Side-chain substitutions in a minibinder against a Bacteroidales DNA methylase domain

A tryptophan, one residue from the end of the chain, marks the binding site on this target, a DNA methylase adenine-specific domain-containing protein from Bacteroidales. The site also spans strands, helices and loops. All structures and outcomes here are computed by a structural model, so they are plausible but untested by experiment.

Target sequence: MKNILSDINVMLNITDSYQAPERIMNLLFGEEKERIKVFKDFLDYFKCDVSYDWFHEYFENEHADRKNNKQDFTPKCLSTLVSKLLGSDTGVTYEPTAGTGGMLISNWYNHRNSISFLDYKPNDHLIVCGELSDKTIPFLLFNLAIRGMSGVVFHGDTLKNEHKAVYILTNEFNSPCDFSTVTKWK

Starting binder sequence: GGGLVRIPMPLNLSSEEMLEIIDEAEEEVEEALEDEDSEDREEGVEVAYIVLAALIFQFERNKNDEDREEIEERMDKLEELLNKLLKKEKQ

Predicted complex (target, then binder):
């Protein structure tokens, strides 16, 4: 019988799920060869199905609400820049309390599949999100990085601008086939 | 607010464009600090966050920008204004 909890622990090289948050952060900020090996192990295990949050069963998270909130709106303070959007599909997807990223993943997957592979570039579709939980942030970062997403993650309360850290996800070659790296902003 | 929001936005910004967006965001935050409806203020804060995050990302990618020191100072000032607005919201 497949035990996803145990199998995730083996792929992370840990013995108890309490170890996962710290291990994931060490992986994301650690040596590239080890990180790529773990990412490839996850992709192989989940049969390259990147459409959903694999950690959902690991944490018994609530079912992802797959609500698609592609609501375009023009903020007043950006009116000068918005006038320069000439048929461009560039923009930012924002979620102030992202959890492990289930809604971001679902939205990203649907959007990416609606675009030709030659036209999809991660840097044209930034993810901006926040998450307060110390235990949850490592899984959010892992989920975004393994999918090659570009963006900024606020560890803290974005509604109060009270954050412990800000992380940047960078896809070095701006390629849909690459993983992102995680760095900490100042 | 708990939903996922998409904001169309140009993301390959020159240093001139970054300074323009900073100017507009500063004006909006300053107006909100002086005399503003609480709903308009909350929307302004969210937009300023999204703009600031997009600028951080673009700034880190554009290492050869001649105006980097000025842009960084302006982003710091925008964040300070945003923090003042957030603290005033509780009054």
């Amino acid at each position: 019988m497949k035990n996803i909890l145990s199998d995730i622990n083996v792929m992370l090289n840990i013995t108890d799920s309490y170890q996962a948050p710290e291990r994931i952060m060490n992986l994301l900020f650690g040596e590239e060869k080890e990180r790529i090996k773990v990412f490839k192990d996850f992709l192989d295990y989940f049969k390259c199905d990147v459409s959903y949050d694999w950690f959902h069963e690991y944490f018994e998270n609530e079912h992802a609400d797959r609500k698609n909130n592609k609501q375009d709106f023009t903020p007043k303070c950006l009116s000068t820049l918005v006038s320069k959007l000439l048929g461009s599909d560039t923009g930012v997807t924002y979620e102030p309390t992202a959890g492990t990223g289930g809604m971001l993943i679902s939205n990203w997957y649907n959007h990416r599949n609606s675009i030709s592979f030659l036209d999809y570039k991660p840097n044209d579709h930034l993810i901006v999100c926040g998450e307060l939980s110390d235990k949850t942030i490592p899984f959010l970062l892992f989920n975004l990085a393994i999918r090659g997403m570009s963006g900024v993650v606020f560890h803290g309360d974005t509604l109060k601008n009270e954050h412990k850290a800000v992380y940047i996800l960078t896809n070095e070659f701006n390629s849909p086939c690459d993983f992102s790296t995680v760095t900490k902003w100042k | 607010g708990g939903g996922l929001v998409r904001i169309p936005m140009p993301l390959n910004l020159s240093s001139e464009e970054m300074l323009e967006i900073i100017d507009e965001a500063e004006e909006e935050v300053e107006e909100a600090l002086e005399d503003e409806d609480s709903e308009d203020r909350e929307e302004g804060v969210e937009v300023a966050y999204i703009v600031l995050a997009a600028l951080i990302f673009q700034f880190e990618r554009n290492k050869n920008d001649e105006d980097r020191e000025e842009i960084e100072e302006r982003m710091d000032k925008l964040e300070e204004l945003l923090n003042k607005l957030l603290k005033k919201e509780k009054q």

The 91-residue binder pairs an N-terminal strand with the backbone of target V92 and Y94, then follows it with a loop and three helices. Each variant alters the binder and is compared with the parent, the best design up to that point.

I50->F replaces a second-helix isoleucine that packs against target V92 and Y94. The substitution is computed to be strongly unfavorable. The ring keeps both contacts and reaches target L78, while binder F59 loses target W185. Phenylalanine is probably too bulky to let the helix sit properly.

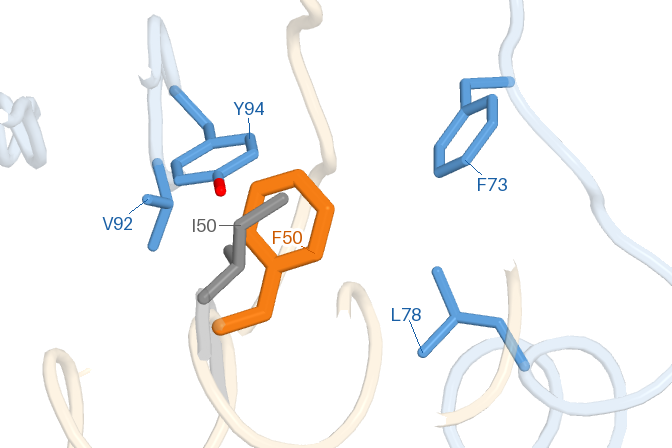
I50->F near target L78, V92 and Y94, with the old side chain gray, the new one orange and target residues blue. Throughout, dashed lines are the polar contacts of just the one model drawn; some don't hold up in repeat predictions, and the text doesn't count them.

P8->L and A54->G change a strand proline that grazes target F73, L85, T90 and G91, and a helix alanine that grazes target L126. Together they are computed to be unfavorable. Leucine packs on target G91, but binder M9 loses its backbone pairing with target T90. Both substitutions add backbone flexibility, so either could be responsible.

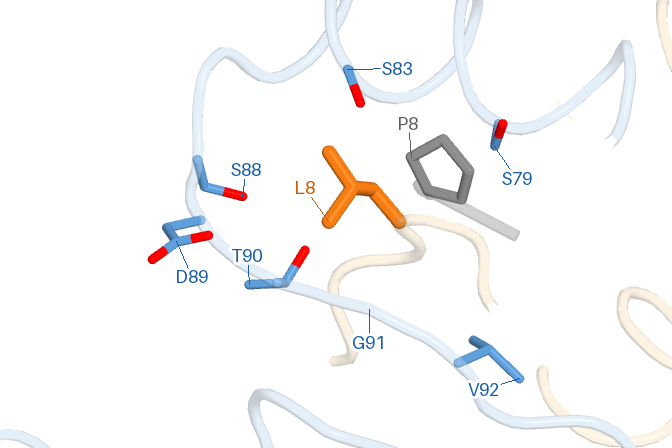
P8->L near target T90, G91 and V92.

V5->L and A25->M enlarge a strand valine, which contacts target F73 and pairs with Y94, and a first-helix alanine that just reaches target C77. The computed effect is neutral. Leucine adds packing on target Y94 and methionine on L81, but losses elsewhere, including the binder E20 salt bridge to target K84, may offset these gains.

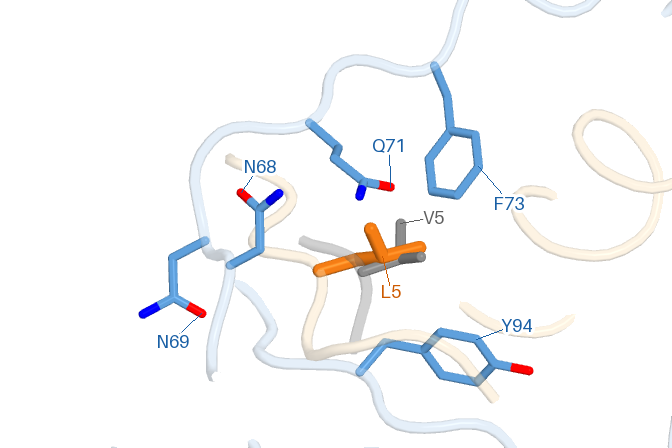
V5->L near target F73 and Y94.

E20->N removes the charge behind that salt bridge, and A25->L enlarges the alanine near target C77. This variant is also computed to be neutral. Asparagine finds no steady partner, while leucine packs on target L78 and L81. The salt bridge may be dispensable, or the new packing may compensate for it.

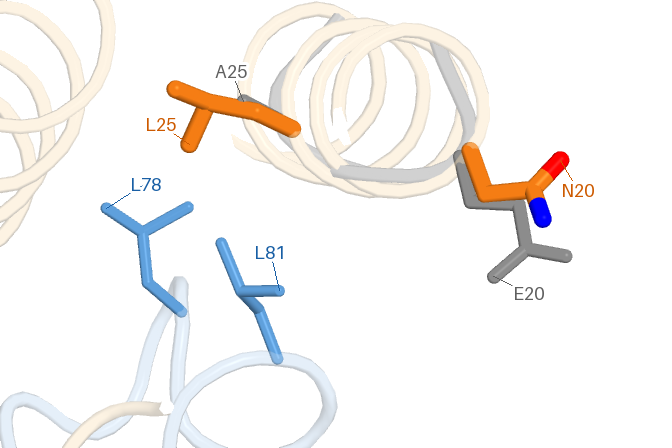
A25->L and E20->N, with target L78 and L81 and the old binder overlaid on the new pose.

I56->N puts an amide in the second helix, where isoleucine packs on target I168 and W185. The result is computed to be strongly unfavorable. Asparagine still touches W185 but loses I168, probably because a shorter, polar side chain covers this hydrophobic patch poorly.

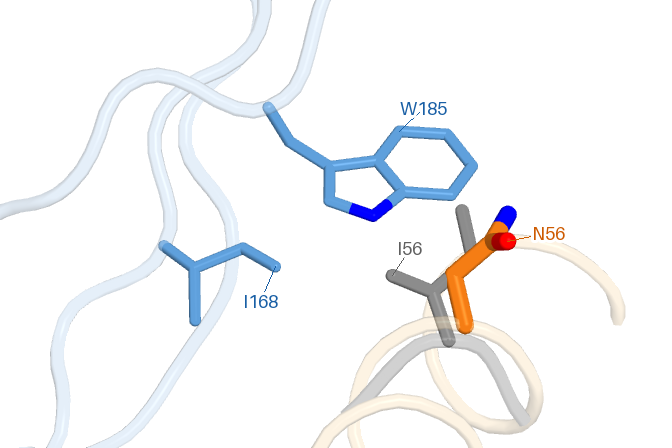
I56->N near target I168 and W185.

E28->D and E60->D shorten two glutamates, the first lying against target C77 and the second against I168 and W185. The pair is computed to make little difference. Binder D28 has no steady contact and D60 retains only I168, which suggests that the lost contacts contribute little.

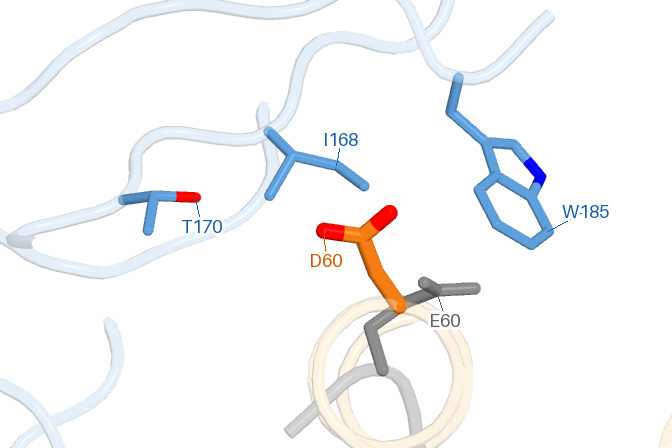
E60->D near target I168, T170 and W185.

I21->V trims a first-helix contact with target L78 and L81, and L86->A trims a third-helix contact with target K160 and N161. Again the computed outcome is neutral. Valine keeps L81 and alanine keeps K160, so partial coverage appears sufficient at these positions.

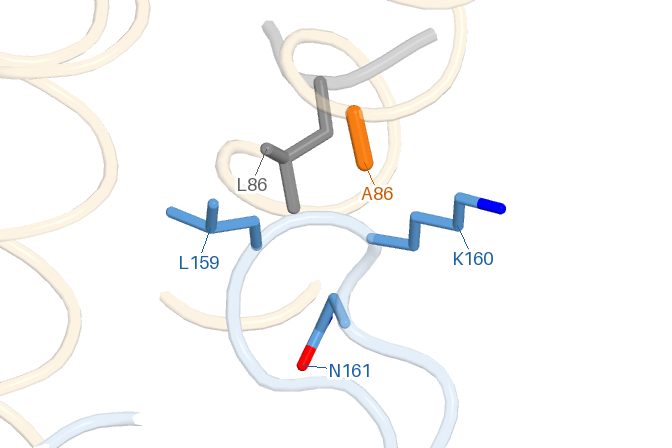
L86->A near target L159, K160 and N161.

A53->W and I56->D alter successive turns of the second helix, where alanine rests on target V128, V152 and F154, and isoleucine on I168 and W185. The combination is computed to be strongly unfavorable, and no reliable bound arrangement emerges. Crowding by tryptophan and a charge on a hydrophobic patch are both plausible causes.

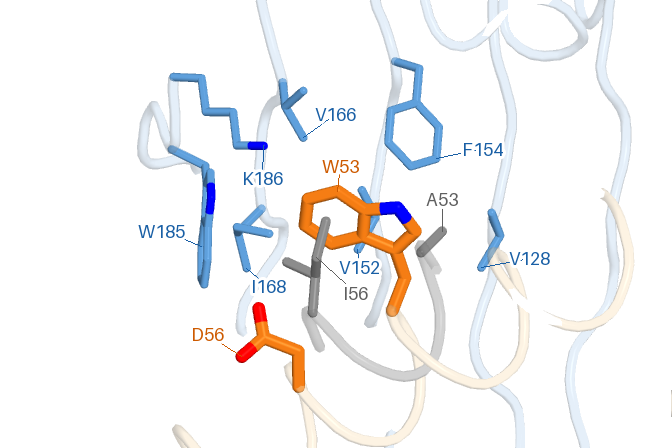
A53->W and I56->D near target V128, V152, F154, I168 and W185.

E43->I changes a second-helix glutamate with no persistent target contact. It is computed to be neutral. Isoleucine finds no partner either, so the added hydrophobic surface apparently goes unused.

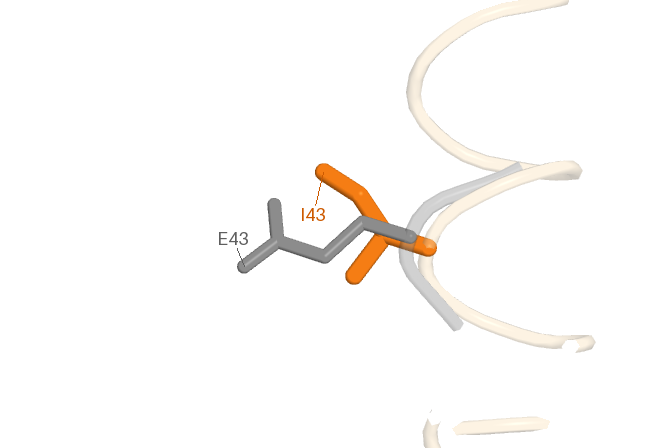
E43->I with the old binder overlaid on the new pose and no target residue close enough to draw.

L11->F and F57->Y replace a loop leucine on target G91, D124 and L126, and a helix phenylalanine on target N123, L126, S150, G151 and I168. This variant is computed to be unfavorable. Tyrosine forms hydrogen bonds to target N123 and S150, but binder F11 trades all three former partners for N123, and binder I7 loses target F73 and P75. Two larger side chains may crowd this region, although their effects cannot be separated.

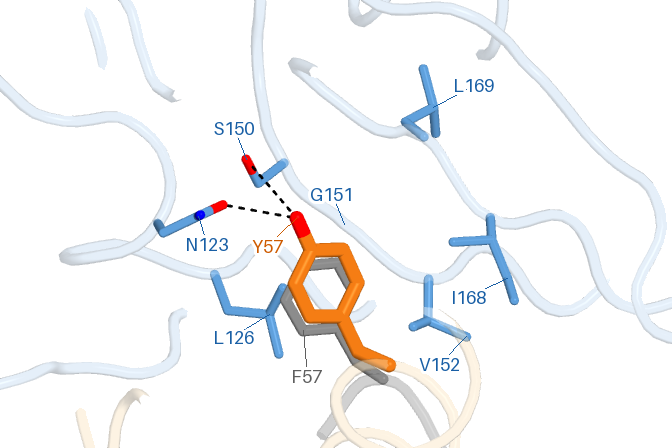
F57->Y near target N123, L126, S150, V152 and I168.

M9->T changes a loop methionine that hydrogen-bonds through its backbone to target T90 and packs on V92, while I56->L reshapes the contact with target I168 and W185. The two are computed to be unfavorable. The binder shifts, threonine only brushes target N123, and leucine loses I168. Binder L4 also leaves target M103, L104 and N107. Loss of the loop anchor or a poorer shape at position 56 could explain this.

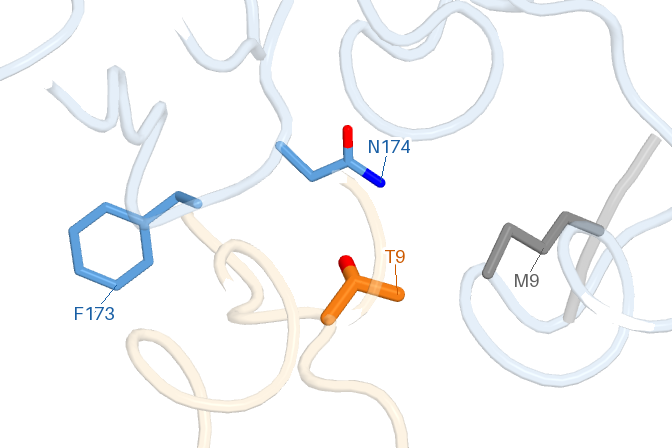
M9->T with target F173 and N174, the old binder overlaid on the new pose.

R6->Q replaces a strand arginine that makes a salt bridge and a hydrogen bond with target D89, and I50->A shrinks the side chain on target V92 and Y94. The pair is computed to be favorable and becomes the parent. Glutamine hydrogen-bonds to target N107, alanine keeps V92, and binder Y49 now packs on target Y94. A smaller residue at position 50 may let the helix settle, consistent with the phenylalanine result, but neither substitution can be credited alone.

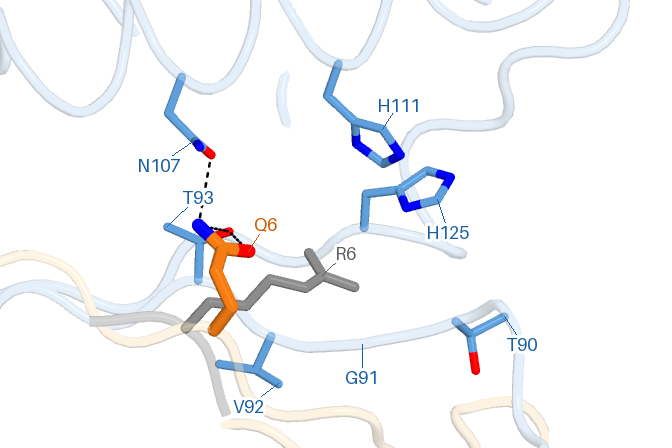
R6->Q near target T93 and N107.

Q6->E adds a charge to the new partner of target N107, and A53->W enlarges the alanine on target V128, V152 and F154. The computed result is strongly unfavorable. Glutamate preserves the hydrogen bond, but tryptophan lies on target F154, V166 and W185, the binder shifts, and its Y49 loses target Y94 and F154. Both variants with this tryptophan fare badly, suggesting a lack of room, though each carries a second change.

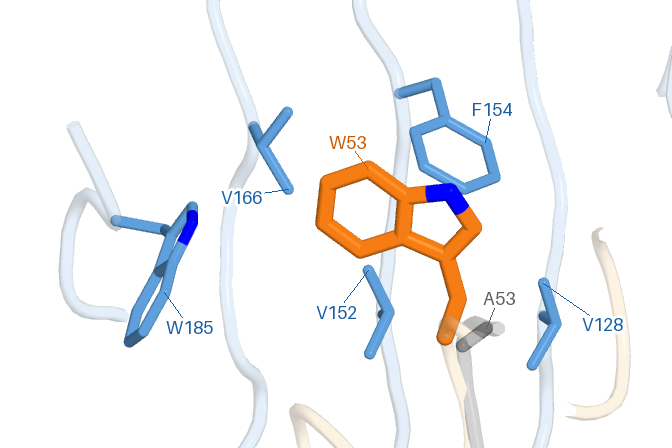
A53->W near target V128, V152, F154, V166 and W185.

L4->F alters the N-terminal leucine contact with target T93, M103, L104 and N107. On its own, it is computed to be strongly unfavorable. The ring gains target E95 but loses L104, and binder Y49 and A50 lose contacts farther away. A rigid ring probably fits this pocket poorly and disturbs the seating of the binder.

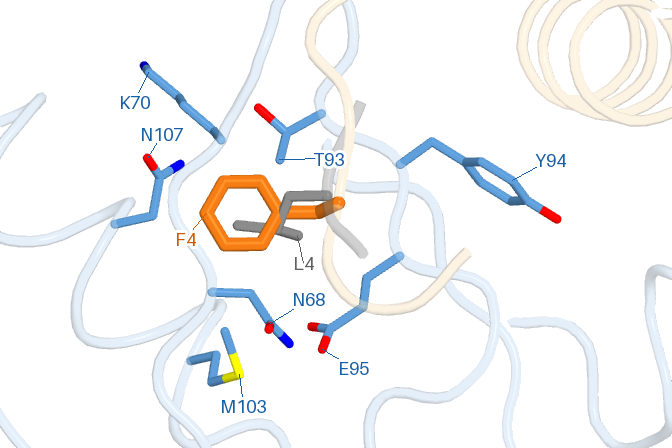
L4->F near target T93, E95, M103 and N107.

N12->Q lengthens a loop residue that only skims target D124. The substitution is computed to be favorable and is carried forward. Glutamine lightly touches target N123 and D124, and binder E20 gains packing on target L81. These small changes do not clearly explain the improvement.

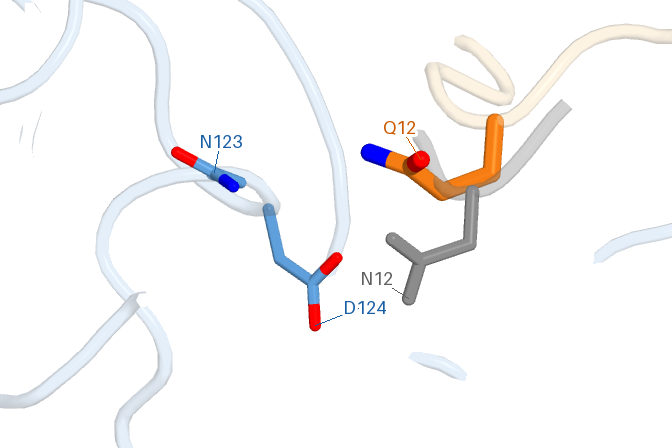
N12->Q near target N123 and D124.

L11->T replaces the leucine on target G91, D124 and L126, and L82->M changes a third-helix residue in glancing contact with target N161. This combination is computed to be favorable and gives the new parent. Threonine packs on target T90, G91 and L126 and hydrogen-bonds to the N123 backbone, while methionine packs on N161. Binder Q12 now bonds to target D124, and binder M9 pairs with the target G91 backbone. A small polar residue may suit this loop better than leucine or phenylalanine, although methionine could share the credit.

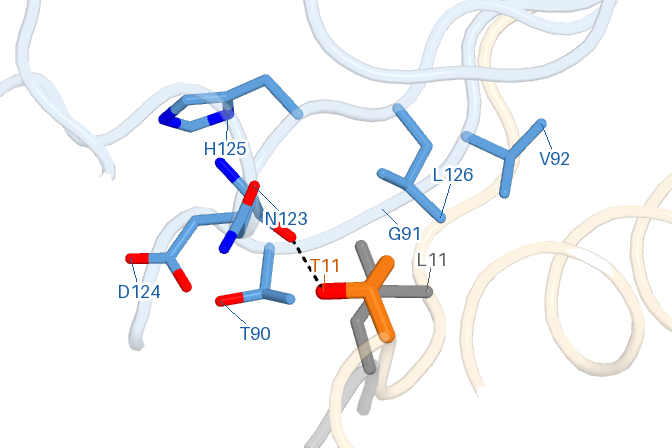
L11->T near target T90, G91, N123 and L126.

V5->I enlarges the strand residue that touches target F73 and pairs with Y94, and K90->N changes a third-helix lysine without a steady partner. The variant is computed to be neutral. Isoleucine adds packing on target Y94, as leucine does, and asparagine grazes target L159. Backbone pairing probably matters more than extra side-chain bulk at position 5.

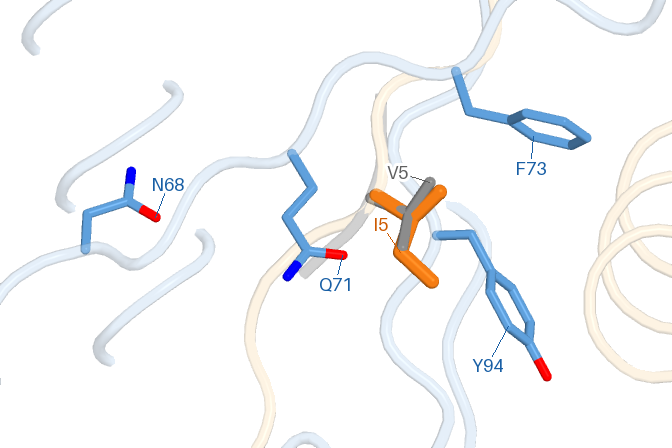
V5->I near target F73 and Y94.

L4->M changes the leucine on target T93, M103, L104 and N107, and F59->V shrinks a second-helix contact with target W185. No appreciable change is computed. Methionine keeps all four partners and adds target E95, while valine loses W185. A flexible chain apparently adapts to the position 4 pocket better than a ring does.

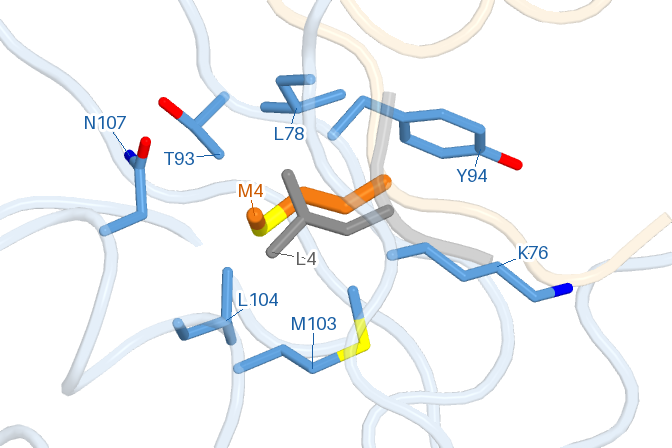
L4->M near target T93, M103, L104 and N107.

The best design carries R6->Q, L11->T, N12->Q, I50->A and L82->M. It is computed to be much more favorable than the start, with a confidently modelled interface.

Final binder sequence: GGGLVQIPMPTQLSSEEMLEIIDEAEEEVEEALEDEDSEDREEGVEVAYAVLAALIFQFERNKNDEDREEIEERMDKLEELMNKLLKKEKQ

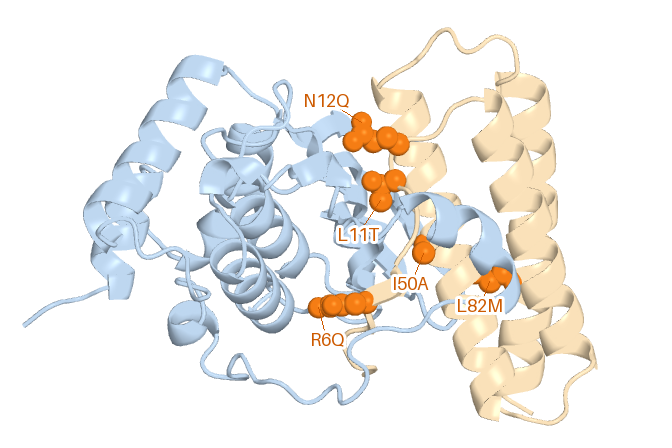
The final complex, with the target pale blue, the binder pale orange and substituted side chains as orange spheres.

The predictions favor a binder whose positions 5 to 9 pair with the backbone of target F73, T90, G91, V92 and Y94, with leucine or methionine at position 4 against target M103 and L104. They favor glutamine at 12 near target D124 and, on evidence from paired substitutions, glutamine at 6, threonine at 11 and methionine at 82.

Along the binder's second helix, the predicted preference is for small side chains at 50 and 53, over target V92, V128, V152 and F154, and for isoleucine at 56, against target I168 and W185. Binder Y49 and F57 supply broad aromatic contacts on either side, while the first and third helices tolerate some trimming. The changes to avoid are aromatic rings at 4 and 50, a polar residue at 56, and probably bulky residues at 11 and 53.